On the nickel metallochaperone HypA from Erythrobacteraceae, the surface in question spans parts of helices, strands and loops, mixing acidic side chains with nonpolar ones. The binder is a nanobody, and every structure and binding effect described here is a computer prediction, not a measurement.

Target: MHETGIVRGLVRHLDALAQDAGAIAIDRVHVSLGALSQFSPAHFREHFEEEIEGTIAQGAQLEIEEASDPADPDALHVVIRSVDLDIPDDAS

Starting nanobody: QVQLVETGGGLVQPGGSLRLSCTASGFTFSKKAMTWYRQAPGKQRELVAVILSIDGRTNYTDSVRGRFTISRDNTKNMVYLQMNSLKPEDTAVYYCNVFKGSSWGQGTQVTVSS

Co-folded model of the target and the binder:
């Protein structure tokens, strides 16, 4: 099981998304756990909350969806469905 | 139990400088992104600056960018805010916190008056 590596990669992806958008924070992350991903919601949340400490995603609300179709192309993966970003209005 | 103690505030003339300090305890400081907020009379508390722990990256609200510098010392569990080129609109009570944290210290008053 490479659970820490998977979550760490996801958090790096989240950081890249936030940097590209000029965001100062990530407020909410919605993920889908593929039917064959081997994550439970509880295990994913535990690893995710540990990995976001000290990052731009610190304190983000995590919403977890469990996918049920093992024939889905993403069945083996954890997929980011959406991210709410806090982008400064006063960027001028 | 999270405890945050802000110091270093005072009365200063426009164009002056102050350095605020924050001593933090009750959590693993080196693993937490830290912030400074401020609250002027009659206004909501607003974010001023953020410093991440993982890579030391910083960000600032636009009204202070280029004038204020946030920094941290993980060996002393301290966060700092160097404030230069102070303006009357910077007058506020300044608070440090864990980023998105819910525990607050008393803050430290900064007054910029001509």
């Amino acid at each position: 099981m490479h659970e820490t590596g998977i979550v760490r990669g996801l958090v790096r992806h989240l950081d890249a998304l936030a940097q590209d958008a000029g965001a100062i924070a990530i407020d909410r992350v919605h993920v889908s756990l593929g039917a064959l991903s081997q994550f439970s919601p509880a295990h994913f949340r535990e690893h995710f909350e540990e990995e976001i400490e000290g990052t731009i995603a610190q304190g983000a609300q995590l919403e977890i969806e469990e996918a049920s179709d093992p024939a889905d192309p993403d069945a083996l993966h954890v997929v980011i469905r959406s991210v709410d970003l806090d982008i400064p209005d006063d960027a001028s | 139990q999270v405890q945050l103690v802000e110091t270093g505030g005072g009365l200063v003339q426009p164009g002056g400088s102050l350095r605020l300090s924050c001593t933090a305890s009750g959590f693993t400081f080196s693993k937490k992104a830290m912030t400074w907020y401020r609250q002027a009379p009659g206004k909501q508390r607003e974010l001023v600056a953020v410093i991440l722990s993982i890579d030391g990256r910083t960000n600032y609200t636009d009204s202070v960018r280029g004038r204020f510098t946030i920094s941290r010392d993980n060996t002393k569990n301290m966060v700092y805010l160097q404030m230069n080129s102070l303006k009357p609109e910077d007058t506020a009570v300044y608070y440090c916190n864990v980023f998105k944290g819910s525990s607050w210290g008393q803050g430290t008053q900064v007054t910029v008056s001509s």

Numbering runs sequentially along each chain, not by an antibody scheme. Each mutant is made from the best design so far and compared with it.

What do I54K in CDR2 and S102D in CDR3 do? The starting design has no reliable pose, so neither old residue has known contacts. Result: The mutant is a poorer predicted binder. It also lacks a pose, leaving no contacts to explain why.

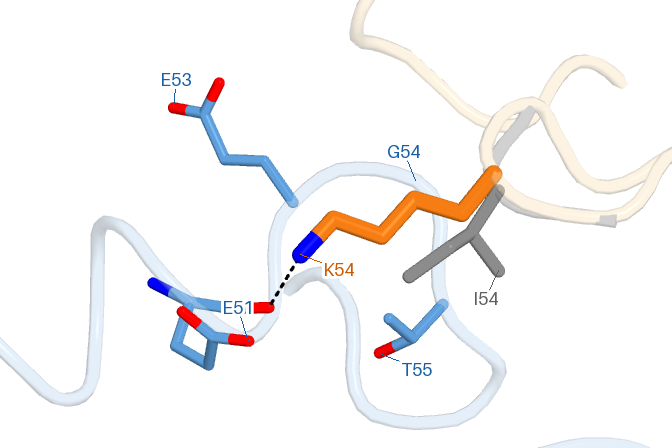
I54K near target Glu51, Glu53, Gly54 and Thr55, with the old side chain gray, the new one orange and target residues blue. These views use one predicted model apiece and draw its polar contacts as dashes; only those that persist from model to model count as bonds in the text.

What about K31F, replacing a CDR1 lysine whose partners are likewise unknown? Result: Predicted binding is poorer. The pose remains uncertain, and so does the reason.

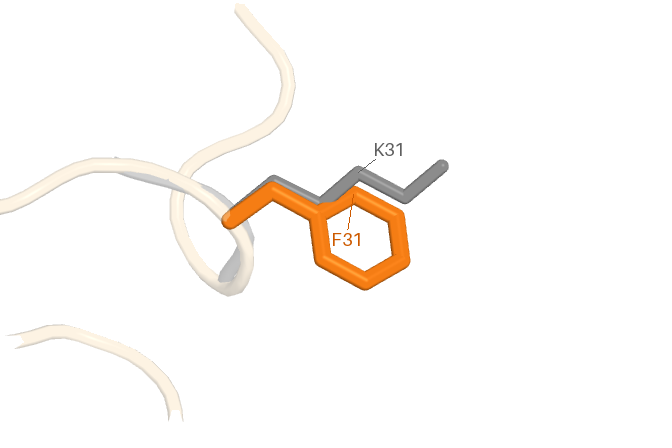
K31F, with the old binder laid onto the new pose and no target residue close enough to draw.

How does N59F fare, at a CDR2 asparagine with no assignable contacts? Result: This is a far better predicted binder and becomes the best design so far. A credible pose appears, with Phe59 against target Ile24 and Ile56. Covering these nonpolar side chains probably anchors the nanobody.

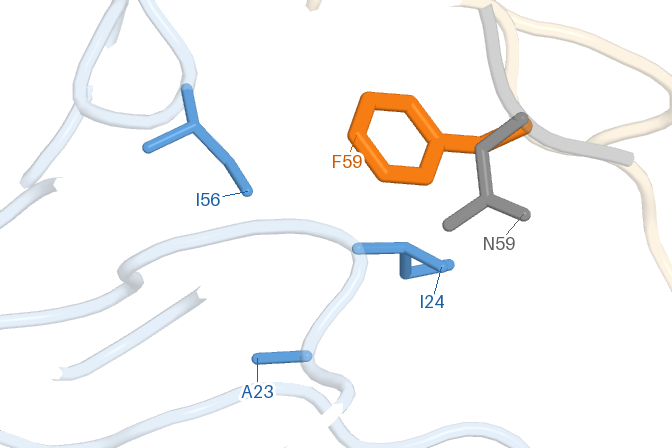
N59F beside target Ala23, Ile24 and Ile56.

What does F99Y change? In CDR3, Phe99 rests on target Ala25 and Gln58 and hydrogen-bonds to the latter through its own backbone. Result: The mutant is a far poorer predicted binder. The pose dissolves, perhaps because the added hydroxyl finds neither room nor a partner.

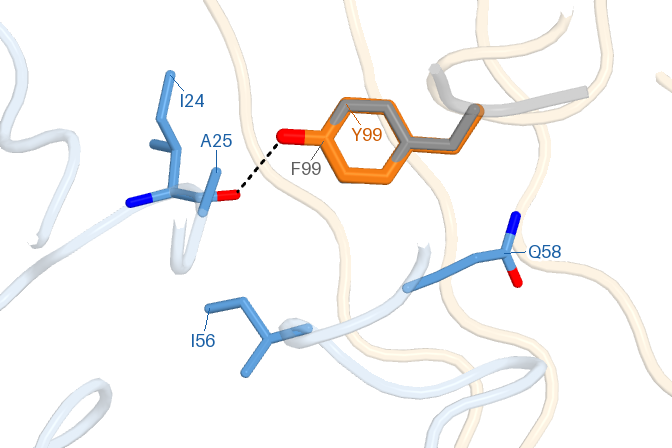
F99Y among target Ile24, Ala25, Ile56 and Gln58.

What happens with I54R and F99L together? Ile54 lies against target Gly54 and Thr55, sharing a backbone hydrogen bond with the glycine, while Phe99 covers target Ala25 and Gln58. Result: The pair makes a better predicted binder and is kept. Arg54 retains those contacts, adding a salt bridge to target Glu51 and hydrogen bonds to the backbone of Glu50, Glu51 and Glu53. Leu99 holds only target Gln58, and binder Lys100 loses a hydrogen bond to target Ile26. Either substitution could supply the gain.

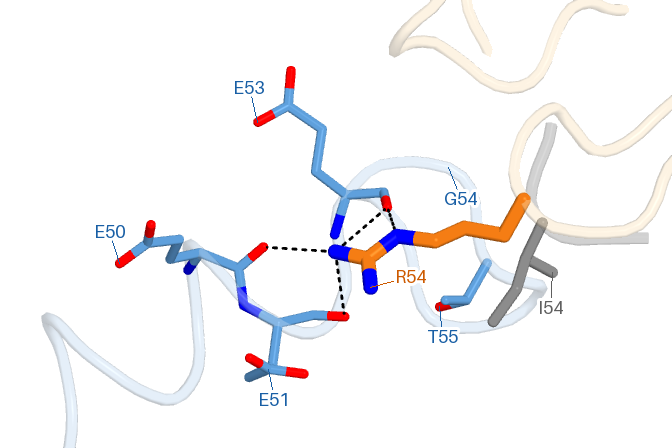
I54R with target Glu50, Glu51, Glu53, Gly54 and Thr55.

What follows from A33L and S53L? Ala33 sits against target Gly54 and bonds through its backbone to Gln58; Ser53 pairs backbones with the same glycine. Result: Predicted binding is far poorer. No dependable pose remains, suggesting that at least one leucine crowds this close approach.

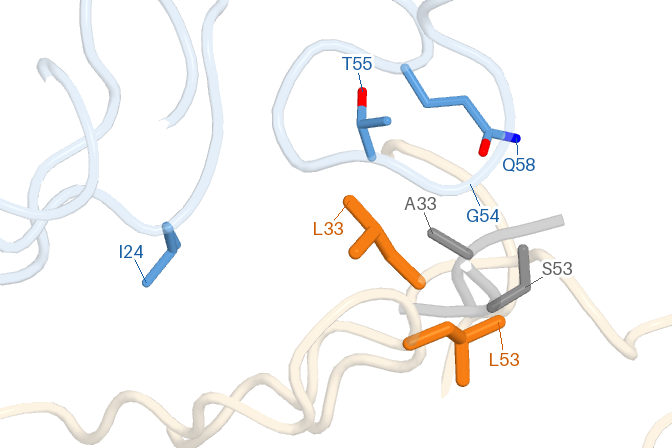
A33L and S53L near target Gly54, Thr55 and Gln58.

How do R54H and R57N compare? The two arginines form salt bridges with target Glu51 and Asp15, respectively. Result: The mutant is a poorer predicted binder. His54 only leans on target Thr55 and Asn57 grazes Gln19, although binder Val50 gains contact with target Ile24. Losing both bridges and the hydrogen bonds at position 54 may be responsible.

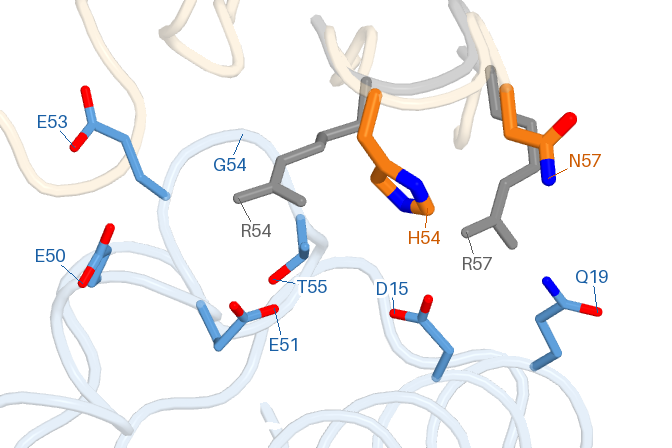
R54H and R57N with target Asp15, Gln19, Glu51 and Thr55.

What about F59L with L99T? Phe59 covers target Ile24 and Ile56, and Leu99 lies along target Gln58. Result: Predicted binding is about the same, and neither is adopted. Leu59 reaches both isoleucines, while Thr99 keeps just the backbone hydrogen bond to target Gln58. Position 59 apparently can do without a ring.

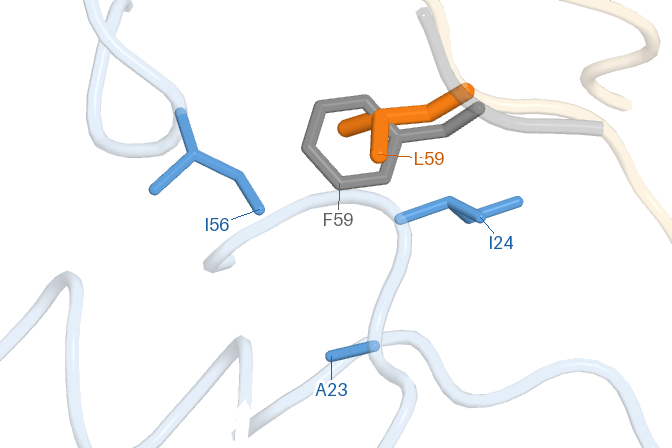
F59L beside target Ala23, Ile24 and Ile56.

What do K32W and V50L bring? Lys32 lies against target Glu53 in a salt bridge, and Val50 skims target Ile24. Result: A far poorer predicted binder emerges. Trp32 rests on target Gln58 instead, Leu50 gains nothing, and binder Arg54 slips off target Thr55. The missing charge pair is a plausible cause, though it is not isolated.

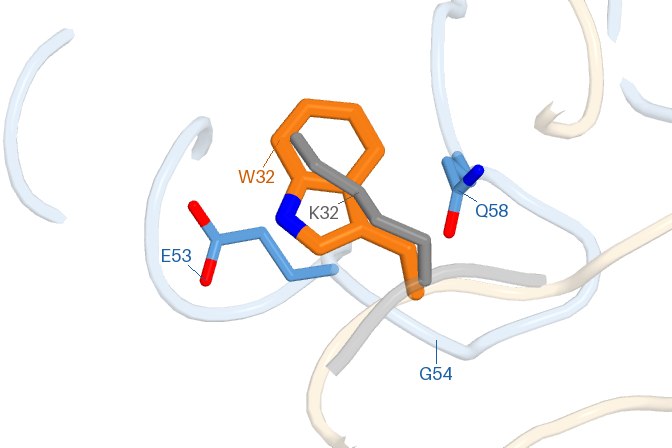
K32W near target Glu53, Gly54 and Gln58.

What if L99F restores the original residue? Leu99 currently touches only target Gln58. Result: The reversion is a poorer predicted binder, so leucine stays. Phe99 regains target Ala25, but binder Lys32 no longer presses on target Glu53. The rigid ring may shift neighboring loops, and leucine probably contributed to the earlier gain.

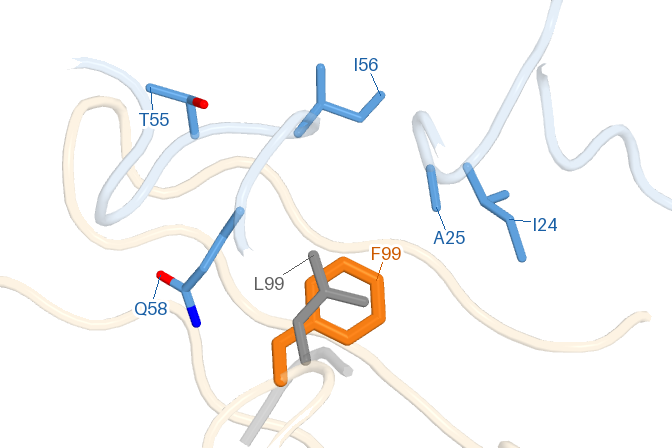
L99F with target Ile24, Ala25, Ile56 and Gln58.

How about T58A with L99M? Binder Thr58 has no lasting contact, while Leu99 meets target Gln58. Result: This mutant is a better predicted binder, and both substitutions carry forward. Met99 keeps the backbone hydrogen bond and spreads across target Ala25, Ile56 and Gln58, whereas Ala58 stays clear. Methionine's flexible reach is the likelier explanation, but neither change is tested alone.

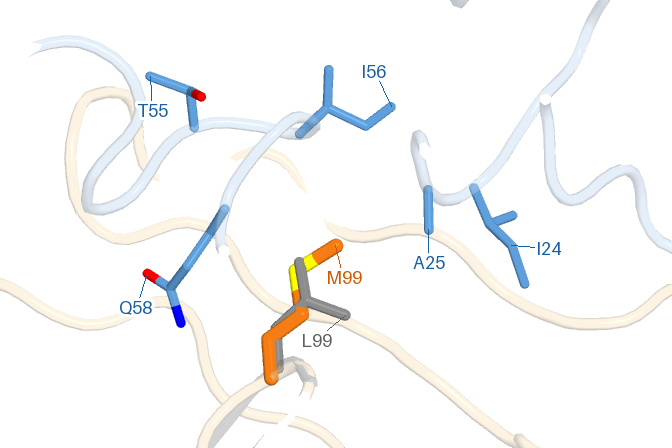
L99M with target Ala25, Ile56 and Gln58.

What comes of V50Y and V98Q? The valines only brush target Ile24 and Gln58, respectively. Result: The pair is a poorer predicted binder. Tyr50 covers both target isoleucines and hydrogen-bonds to the Ile24 backbone, while Gln98 remains peripheral. But Phe59 loses target Ile56, Met99 loses Ala25, and Lys32 shifts its packing from Glu53 to Gln58. The tyrosine may displace well-placed neighbors.

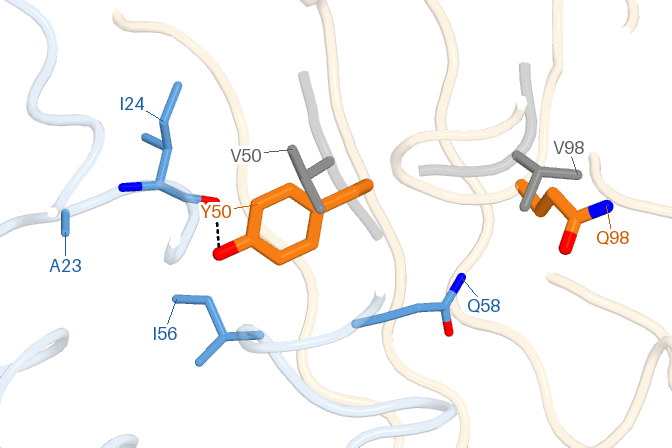
V50Y and V98Q near target Ile24, Ile56 and Gln58.

What does R54S do alone? Arg54 bridges to target Glu51 and makes several hydrogen bonds to the nearby backbone. Result: Predicted binding is essentially unchanged, and arginine stays. Ser54 keeps the backbone pairing with target Gly54, adds another hydrogen bond to it and touches Thr55. These short-range contacts seem sufficient without the salt bridge.

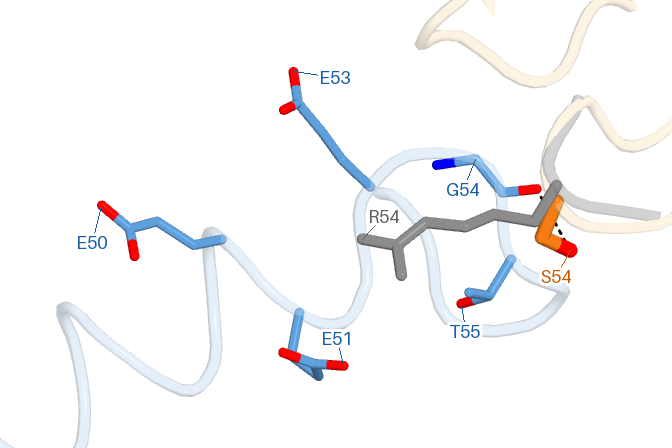
R54S with target Glu51, Gly54 and Thr55.

How do L52M and R57K fare? Leu52 nestles against target Thr55 and Ile56, and Arg57 pairs with target Asp15. Result: The mutant is a far poorer predicted binder. Met52 keeps both partners, but Lys57 hydrogen-bonds to target Gln19 instead, and Met99 loses target Ala25. Binder Asp55 now sits near target Asp15, so repulsion may contribute.

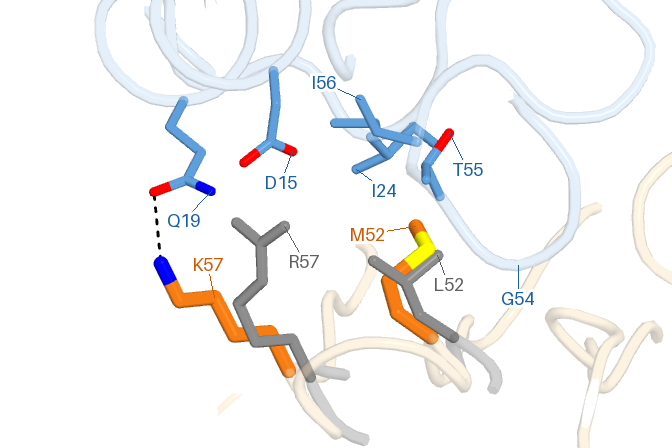
L52M and R57K near target Asp15, Gln19, Thr55 and Ile56.

What about A33G with L52V? Ala33 contacts target Gly54 and Gln58, and Leu52 contacts target Thr55 and Ile56. Result: Predicted binding is far poorer. The pose is no longer reliable, perhaps because the smaller residues leave gaps against this loop.

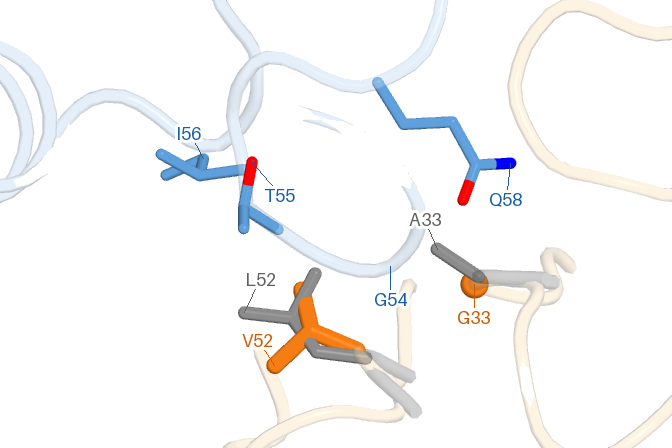
A33G and L52V with target Gly54, Thr55, Ile56 and Gln58.

What happens with L52I and R54K? Leu52 and Arg54 together span the target from Glu50 to Ile56. Result: This is a far poorer predicted binder. Ile52 keeps leucine's partners, and binder Ser53 gains a hydrogen bond to target Gly54. Lys54 retains the salt bridge and backbone pairing but loses the other contacts. Since serine is tolerated at 54, the changed branching at 52 is a suspect.

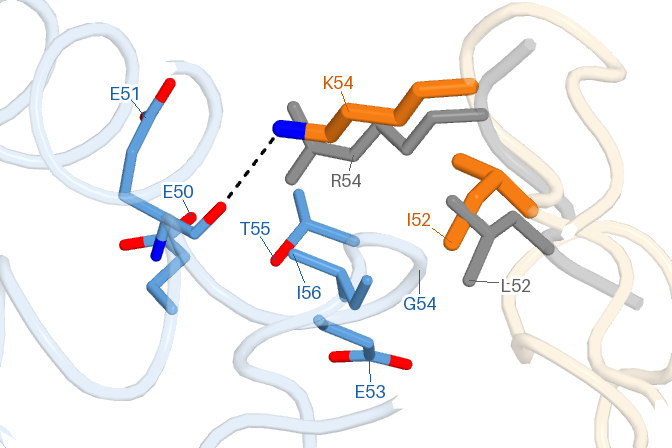
L52I and R54K near target Glu51, Gly54, Thr55 and Ile56.

What do K31R and L52H do? Lys31 pairs backbones with target Gly54, and Leu52 rests on target Thr55 and Ile56. Result: The mutant is a far poorer predicted binder. Arg31 adds a salt bridge to target Glu53 and His52 a hydrogen bond to the Ile56 backbone, yet binder Arg54 loses its hold on target Gly54. A polar ring at 52 may disturb the fit.

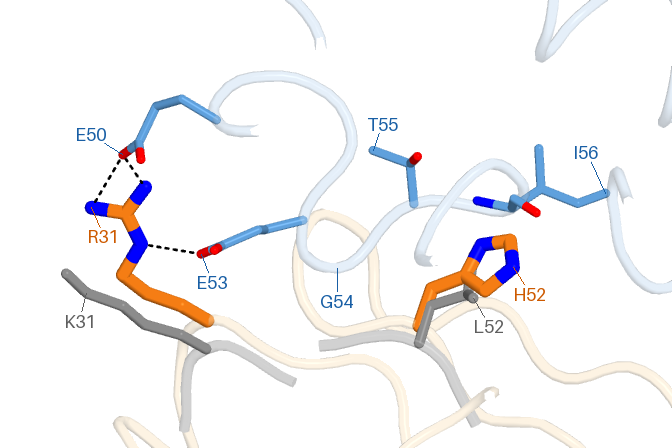
K31R and L52H with target Glu53, Gly54, Thr55 and Ile56.

And F59Y with K100G? Phe59 covers the two target isoleucines, while Lys100 lies against target Asp27 and Gly59, forming a salt bridge with the aspartate. Result: Predicted binding is far poorer. Tyr59 keeps both isoleucines and Arg57 gains a hydrogen bond to target Gln19, but Gly100 merely grazes target Gly59. Losing the lysine probably matters, though the hydroxyl could too.

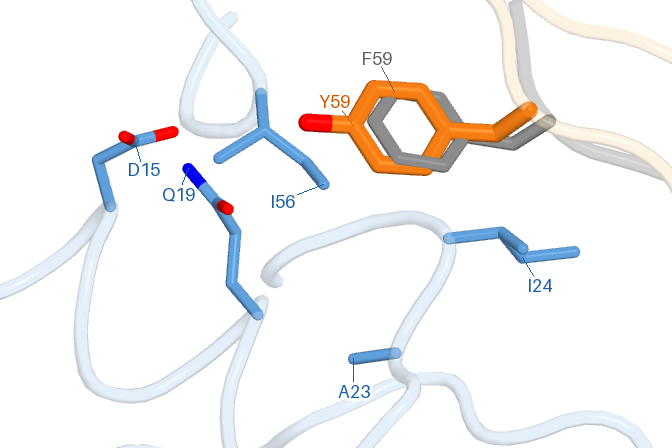
F59Y with target Ala23, Ile24 and Ile56.

The best design overall carries I54R, T58A, N59F and F99M. It is a far better predicted binder than the start, with a moderately confident interface.

Final nanobody: QVQLVETGGGLVQPGGSLRLSCTASGFTFSKKAMTWYRQAPGKQRELVAVILSRDGRAFYTDSVRGRFTISRDNTKNMVYLQMNSLKPEDTAVYYCNVMKGSSWGQGTQVTVSS

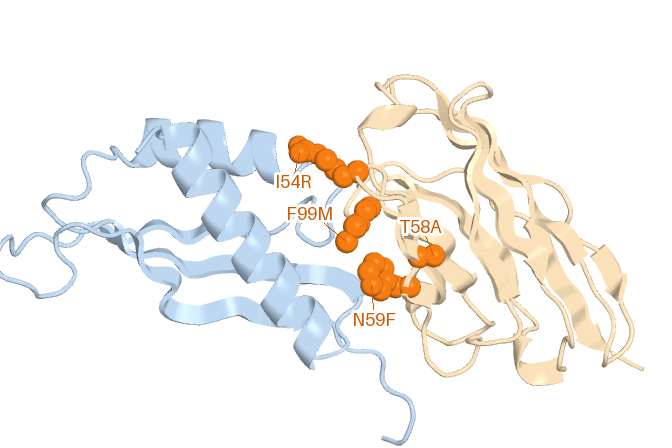
The final complex, with the target pale blue, the binder pale orange and side chains that differ from the start as orange spheres.

The predictions favor nonpolar cover for target Ile24 and Ile56, with phenylalanine, or perhaps leucine, at binder position 59. They favor Leu52 against target Thr55 and Ile56, and Met99 across target Ala25, Ile56 and Gln58. Binder positions 31, 33, 53 and 54 hold the target's Gly54 through close contacts and backbone hydrogen bonds, with arginine or serine serving at 54. Around them, binder Lys32, Arg57 and Lys100 meet target Glu53, Asp15 and Asp27.

The clearest thing to avoid is an aromatic ring at 99, especially tyrosine. Replacing Leu52 or Ala33, enlarging Val50 and removing those three salt bridges also look unfavorable, though each was tried only alongside another substitution. New contacts appear to help only when the existing fit survives them.